# A Nanobody Against a Burkholderia Transcriptional Regulator

The target was a transcriptional regulator from *Burkholderia multivorans*, or possibly one domain of it.

Target sequence: MDILTYLSIRNTPQADFAKALGVSQGLVCQWIKKRRPVAADRCVSIERVTGGAVGRRDLRPDDWHLIWPELAEPAKEGA

Starting nanobody, numbered sequentially along the chain: EVQLLESGGGLVQPGGSLRLSCAASGRTISNYNMAWFRQAPGKERELVSEISRSGRANYADSVKGRFTISRDNSKNTLYLQMNSLKPEDTAVYYCNALRISNGIFYHYWGQGTLVTVSS

Backbone model:
């Protein structure tokens, strides 16, 4: 799921999420609005902080397979 | 801090129903945002549903309308009622408690209970 959906489902304020990641709320907002890609190390941190609900493929949909080729197992049916 | 023990998993036919329980000890569940996650073989773990400390329930789109999360604070127990089960719901289901303190997300996990939906 994407960051916005996660924060809604887990009832997590954006400020608490930003604090947990050591980033500004403004950066989280930019990620939610897809104004900049999430850096690869931040993707790992977000995955850990969310308990796996927001994964690396969710955060880097256009290039995750170039960054983490080990995640490119036989594809599930696309949506 | 909080210890979680899931139960109620098993084998069920498609279209069937099952209720999962998560008994908590050490702390009251009223202090946590409680959730169910699941992980199917070869898939990433996914968030299924949450019930907040205030009692607000939220669901992933894949289960909305079929699953109902609830809790009983007097029994210190979290529940997941699963109706209209599909083979795609086959997974190990994990109880999760989340507490956020000083910008740190504290996740507490149960050991999981297996749900198999198969004809």
């Amino acid at each position: 799921m994407d960051i916005l959906t996660y924060l809604s489902i887990r009832n997590t304020p954006q400020a608490d999420f930003a604090k947990a990641l050591g980033v500004s709320q403004g950066l989280v907002c930019q990620w939610i609005k897809k104004r900049r890609p999430v850096a690869a190390d931040r993707c790992v941190s977000i995955e850990r902080v969310t308990g796996g609900a927001v994964g690396r493929r969710d955060l880097r949909p256009d290039d995750w397979h170039l960054i983490w080729p080990e995640l490119a197992e036989p594809a599930k049916e696309g949506a | 801090e909080v210890q979680l023990l899931e139960s109620g998993g098993g084998l069920v036919q498609p279209g069937g129903s099952l209720r999962l329980s998560c008994a908590a000890s050490g702390r009251t569940i009223s202090n946590y945002n409680m959730a169910w996650f699941r992980q199917a073989p070869g898939k990433e773990r996914e968030l299924v549903s949450e019930i907040s400390r205030s009692g607000r329930a939220n669901y992933a789109d894949s289960v909305k309308g079929r699953f109902t999360i609830s809790r009983d604070n007097s029994k210190n127990t979290l529940y997941l009622q699963m109706n209209s089960l599909k083979p795609e719901d086959t997974a190990v289901y994990y109880c999760n408690a989340l507490r956020i303190s000083n910008g740190i997300f504290y996740h507490y996990w149960g050991q999981g209970t297996l749900v198999t939906v198969s004809s």

All structures and outcomes described here were computed, and none was verified by experiment.

## CDR2 and the target's Ile9 and Arg10

The first trial introduced Glu50→Thr + Ser52→Gln + Leu98→Ser + Gly103→Val into the nanobody. Glu50 lay against the target's Ile9 and Arg10, holding the arginine by a salt bridge and a hydrogen bond to its backbone. Leu98 also rested on Arg10, while Ser52 and Gly103 only grazed the target. Predicted affinity fell, and the starting design remained the reference, the best so far. No reliable binding pose emerged, plausibly because Arg10 had lost both a countercharge and a nonpolar neighbour.

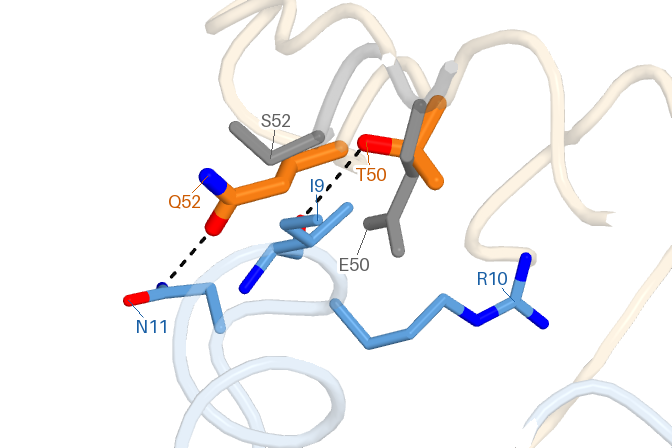
Glu50→Thr and Ser52→Gln beside target Ile9, Arg10 and Asn11, with old side chains gray, new ones orange and target residues blue. The close-ups each come from a single predicted structure, whose polar contacts are dashed; a bond that most other predictions lack is treated as absent in the text.

The second trial made Glu50→Asp + Ser54→Asp + Tyr59→Ala. Glu50 was the arginine's salt-bridge partner, Ser54 had no lasting contact, and Tyr59 brushed target Ile9. The mutations were predicted to stabilize the complex, and all three entered the reference. Asp50 kept the packing and salt bridge without the backbone hydrogen bond, while positions 54 and 59 stayed peripheral. The shorter acid may have fitted Arg10 better, although its contribution was not isolated.

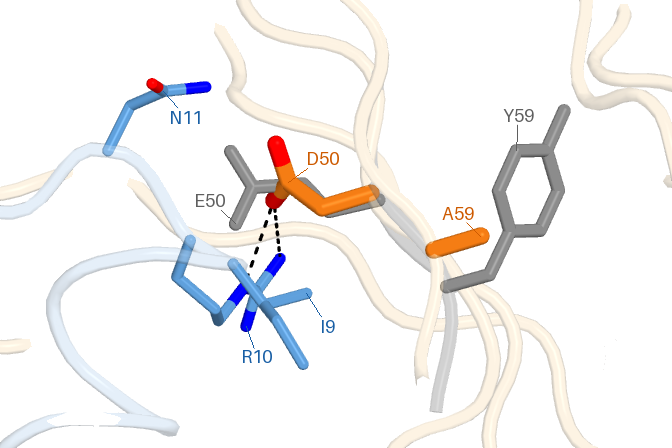
Glu50→Asp and Tyr59→Ala near target Ile9, Arg10 and Asn11.

## CDR3 and the patch around target Ala20

Next came Ala59→Ser + Asn102→Ile + Phe105→Tyr. Ala59 and Asn102 skimmed target Ile9 and Lys19, respectively, whereas Phe105 nestled among the target's Thr12, Asp16, Ala20 and Val49. Predicted affinity fell sharply. The variant could not be placed with confidence; perhaps this partly nonpolar patch had no room for a hydroxyl.

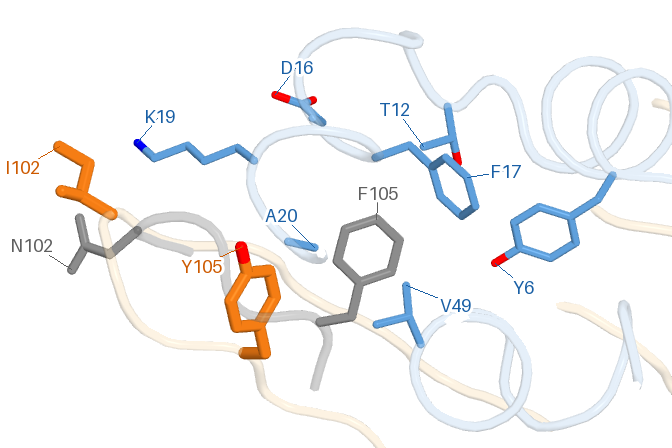
Phe105→Tyr and Asn102→Ile overlaid on the reference pose, near target Asp16, Lys19, Ala20 and Val49.

The fourth trial, Ala35→Gln + Leu98→Ile + Phe105→Tyr, altered the same ring and two neighbours of target Arg10: Ala35 at its fringe and Leu98 against it. The set was predicted to diminish binding greatly. Its contacts were uncertain, and either the hydroxyl or crowding around the arginine could have been responsible.

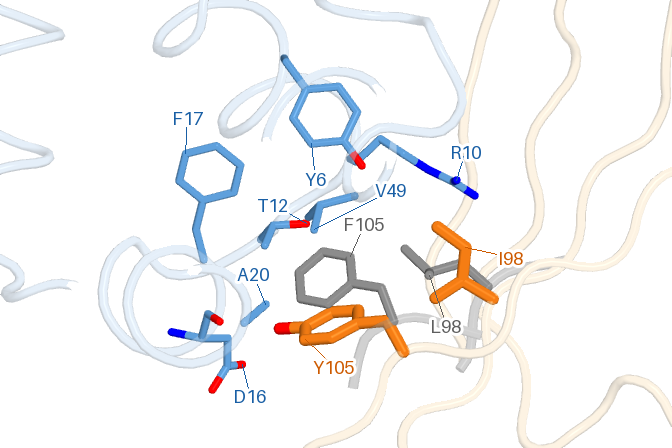
Phe105→Tyr and Leu98→Ile on the reference pose, with target Arg10, Thr12, Phe17 and Val49.

## The surroundings of target Arg10 and Lys19

Asn33→Ile + Asn58→Gly + Asn96→Thr replaced three hydrogen-bonding residues. Asn33 bonded to target Arg10 through its own backbone, Asn96 also bonded to that arginine, and Asn58 bonded to target Asn11 and the Ile9 backbone. The trial was predicted to destabilize the complex severely. No dependable pose remained, possibly because the polar network around Arg10 had been disturbed.

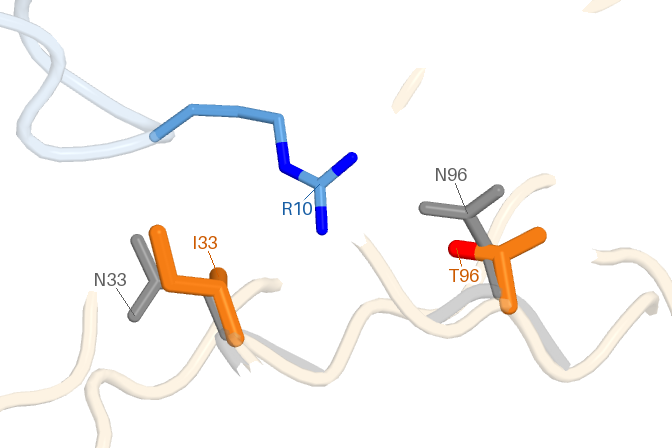
Asn33→Ile and Asn96→Thr on the reference pose around target Arg10.

In Asp50→Phe + Ala59→Met + Leu98→Trp, aromatic rings replaced the acid and the leucine flanking target Arg10, and methionine replaced the alanine near target Ile9. Predicted affinity dropped steeply. The geometry was unresolved, but the salt bridge was necessarily gone, and the rings probably crowded the arginine.

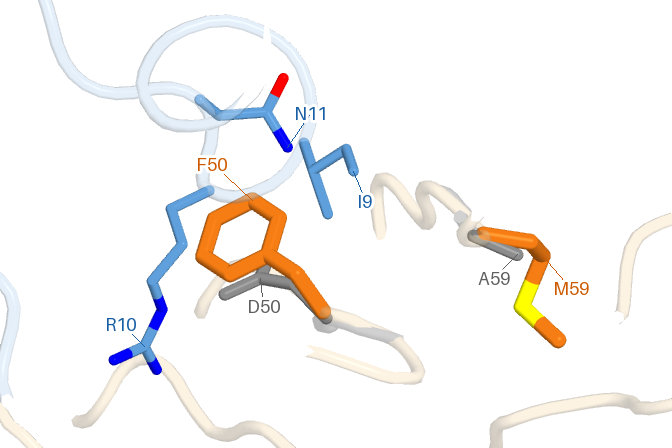
Asp50→Phe and Ala59→Met on the reference pose beside target Ile9, Arg10 and Asn11.

The seventh trial combined Asn58→Gly + Asn102→Ser + Gly103→Pro. Besides making its two hydrogen bonds, Asn58 leaned on target Ile9; Asn102 and Gly103 just reached target Lys19. The combination was predicted to boost binding and became the reference. Pro103 now packed against Lys19, while Gly58 and Ser102 touched the target only lightly. Proline may have stiffened CDR3 and offered a surface to the lysine's hydrocarbon stem. Since Gly58 was tolerated here, the fifth trial's loss more likely arose at position 33 or 96.

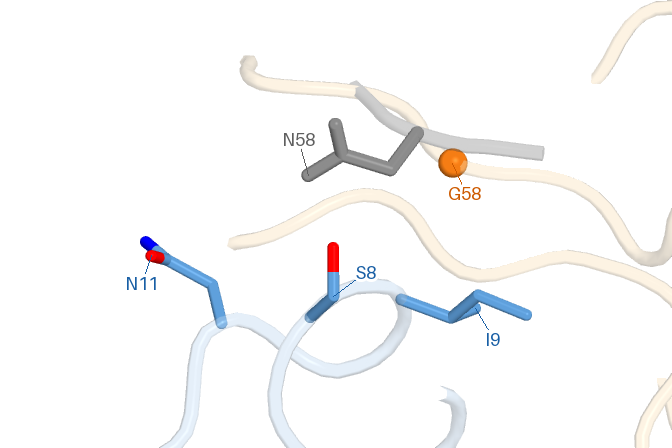
Asn58→Gly beside target Ser8, Ile9 and Asn11.

Asp54→Arg + Leu98→Met + Pro103→Ser changed a faint contact with target Asn11 and the packing against target Arg10 and Lys19. A large fall in predicted affinity followed. Without a trustworthy pose, a looser CDR3, a more flexible residue at 98 and added positive charge near Arg10 all remained possible causes.

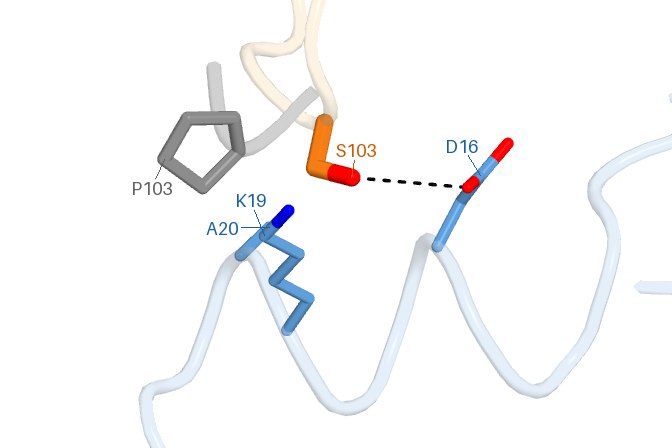
Pro103→Ser near target Asp16, Lys19 and Ala20.

The ninth trial restored three starting residues through Asp50→Glu + Ala59→Tyr + Pro103→Gly. The outgoing residues respectively paired with Arg10, grazed Ile9 and rested on Lys19 of the target. The reversal was predicted to destabilize the complex markedly. Glu50 still touched Arg10 but formed no salt bridge, Tyr59 stayed marginal, and Gly103 hardly reached Lys19. The binder's Asn33 also lost a hydrogen bond to the Arg10 backbone. Glutamate had made the salt bridge in the starting design, so its fit apparently depended on its surroundings.

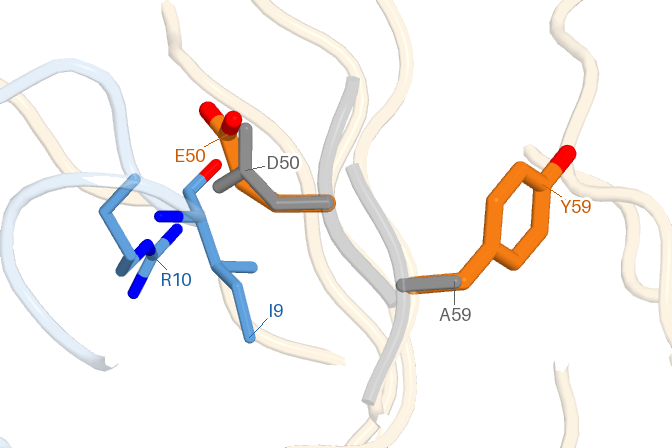
Asp50→Glu and Ala59→Tyr beside target Ile9 and Arg10.

## The nonpolar side chains of CDR3

The tenth trial was Gly58→Pro + Leu98→Tyr + Phe105→Tyr + His107→Lys. Gly58 bordered target Ile9, Leu98 met target Arg10, and Phe105 occupied its patch, including target Phe17. His107 bonded to the backbone of target Val49 and lay against target Gly51. These mutations were predicted to diminish binding substantially. No convincing arrangement was found, perhaps because three CDR3 contacts had changed at once.

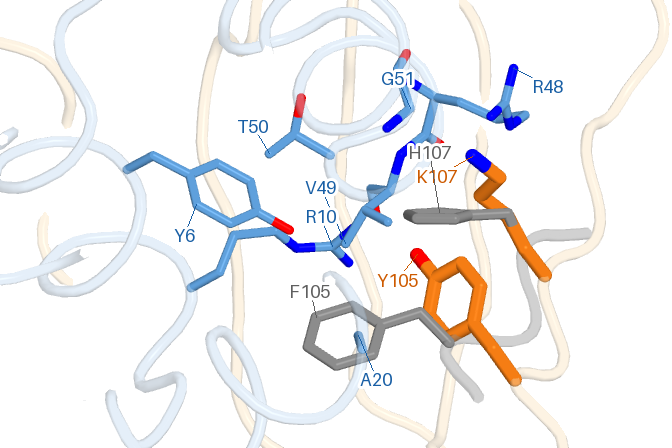
Phe105→Tyr and His107→Lys on the reference pose, near target Ala20, Val49 and Gly51.

Asp54→Ser + Leu98→Phe + Pro103→Gly revisited the residues facing target Asn11, Arg10 and Lys19. Predicted affinity fell far below that of the reference. New contacts could not be assigned, though a rigid ring may have fitted poorly beside the arginine, and glycine may have loosened the loop.

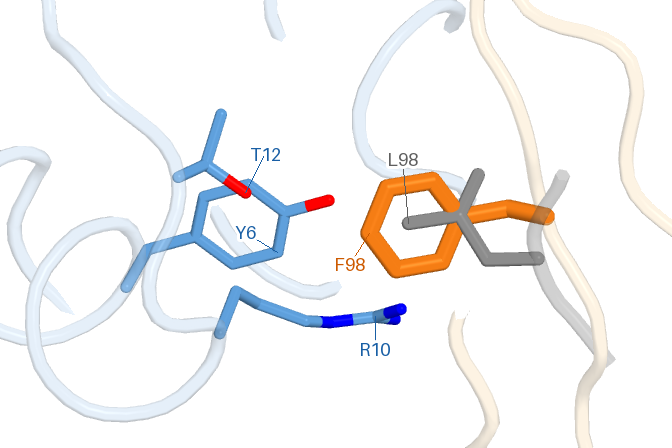
Leu98→Phe beside target Tyr6, Arg10 and Thr12.

Ser52→Thr + Leu98→Asn + Phe105→Tyr altered a glancing contact with target Asn11, along with the leucine on Arg10 and the ring in the Ala20 patch. The trial was predicted to destabilize the complex strongly. The pose was ill defined; making both CDR3 residues more polar probably raised the cost of shielding them from water.

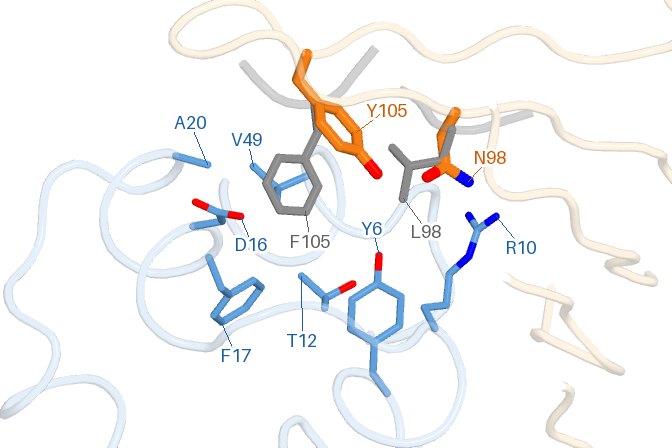
Phe105→Tyr and Leu98→Asn on the reference pose, with target Arg10, Phe17, Ala20 and Val49.

The thirteenth trial introduced Ser52→Thr + Arg56→Phe + Gly58→Lys + Phe105→Leu. The three CDR2 residues only skirted target Asn11 or Ile9, whereas Phe105 contacted five target residues. Predicted affinity fell heavily, with no credible pose. Leucine may have been unable to fill the ring's place, although bulk added to CDR2 could also have mattered.

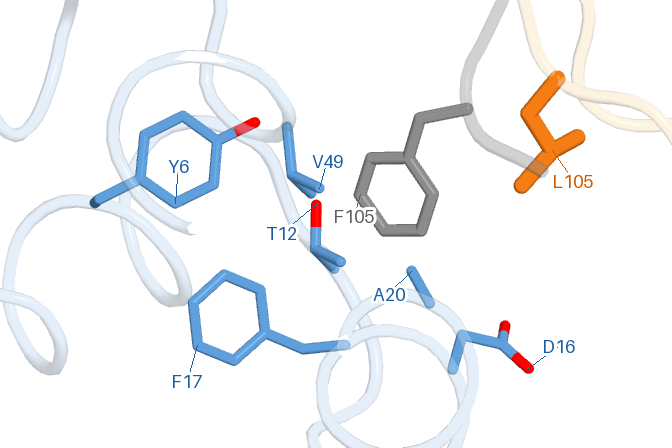
Phe105→Leu on the reference pose among target Thr12, Asp16, Phe17, Ala20 and Val49.

## The arginine site and the outer loop positions

In Ala35→Glu + Ala59→Met + Asn96→Gln, the alanines had lightly touched target Arg10 and Ile9, and Asn96 had hydrogen-bonded to Arg10. The mutations were predicted to diminish binding greatly. The variant had no secure placement, suggesting that longer side chains crowded the arginine even when one offered a complementary charge.

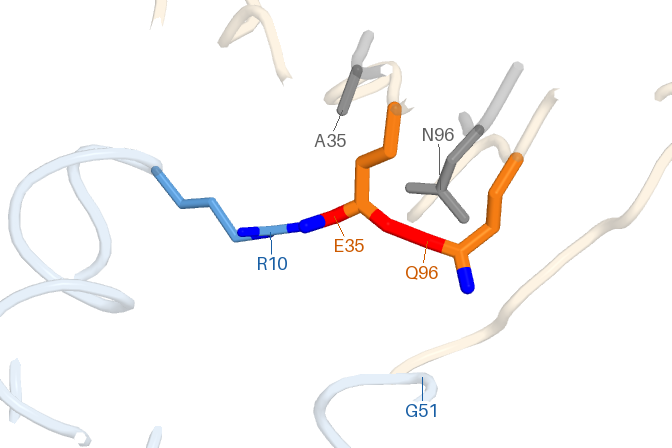
Asn96→Gln and Ala35→Glu near target Arg10 and Gly51.

The fifteenth trial, Ser30→Thr + Asn31→Asp + Ala57→Thr + Ile104→Val, involved residues without persistent target contacts. Predicted affinity rose, and all four mutations joined the reference. The new residues made no steady contacts either, but the binder's Ser52 gained a hydrogen bond to target Asn11. Direct contacts did not explain the gain, which may have reflected a shift in loop shape.

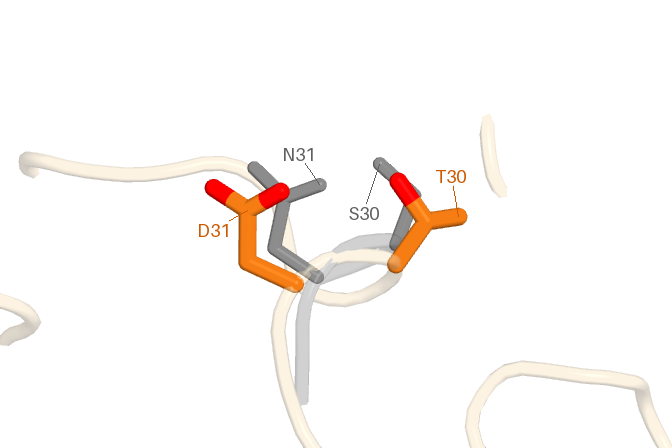
Ser30→Thr and Asn31→Asp, with no target residue near enough to be drawn.

Ala35→Glu + Asn96→Gln + Phe105→Asn + His107→Leu changed two neighbours of target Arg10, the ring in the Ala20 patch, and a histidine then bonded to the backbones of target Val49 and Gly51. The set was predicted to destabilize the complex severely. Its pose was uncertain, but leucine's side chain could not supply those bonds, and asparagine was unlikely to replace the ring's packing.

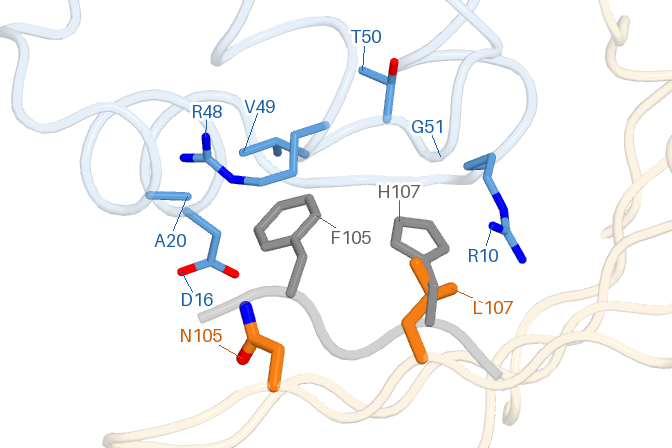
Phe105→Asn and His107→Leu on the reference pose, near target Asp16, Ala20, Val49 and Gly51.

The seventeenth trial made Ala35→Ser + Leu98→Phe + Ser102→Ala. Ala35 and Leu98 adjoined target Arg10, and Ser102 brushed target Asp16 and Lys19. Predicted affinity fell sharply. No clear pose emerged, again consistent with a poor fit for phenylalanine at 98, although that mutation was never tested alone.

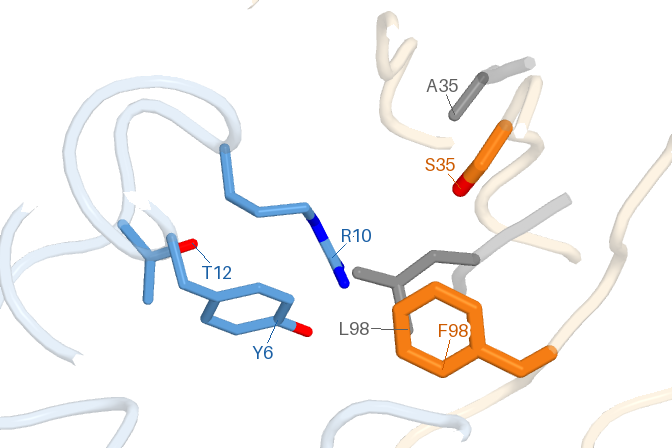
Leu98→Phe and Ala35→Ser beside target Tyr6, Arg10 and Thr12.

## The whole interface

The best design carried the mutations of the second, seventh and fifteenth trials. Its predicted binding was far better than that of the starting nanobody, and its interface was modelled with moderate confidence.

Final sequence: EVQLLESGGGLVQPGGSLRLSCAASGRTITDYNMAWFRQAPGKERELVSDISRDGRTGAADSVKGRFTISRDNSKNTLYLQMNSLKPEDTAVYYCNALRISSPVFYHYWGQGTLVTVSS

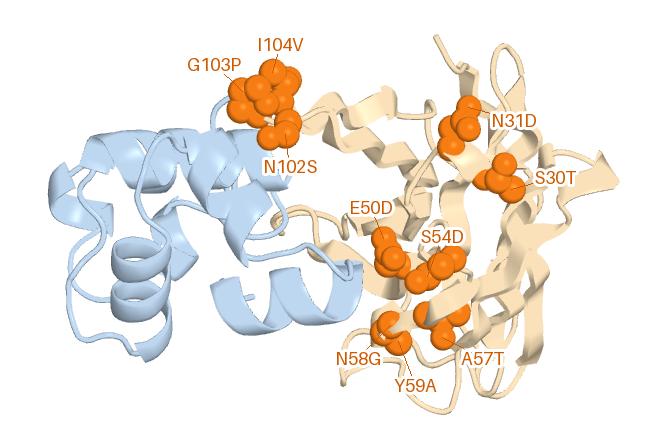
The final complex, with the target pale blue, the binder pale orange and side chains that differ from the start as orange spheres.

The predictions favored a close fit around target Arg10, built from a short acid at binder position 50, hydrogen-bonding asparagines at 33 and 96, and leucine at 98. In CDR3 they favored phenylalanine at 105 for the target's Ala20 patch, proline at 103 against its Lys19, and histidine at 107 for the backbone of its Val49 and Gly51. Serine at 52 added a hydrogen bond to target Asn11. The binder's Phe37, Leu47, Ile100 and Trp109 provided further packing, and its Glu44 paired with target Arg57, but these were never varied.

The predictions disfavored designs that removed the acid at 50, enlarged residue 35, or replaced Asn96, Leu98 or Phe105, even with similar side chains. Because mutations always came in groups, these preferences were inferred from recurring patterns. Every predicted gain preserved the arginine's salt bridge and the central nonpolar contacts while adjusting the residues around them.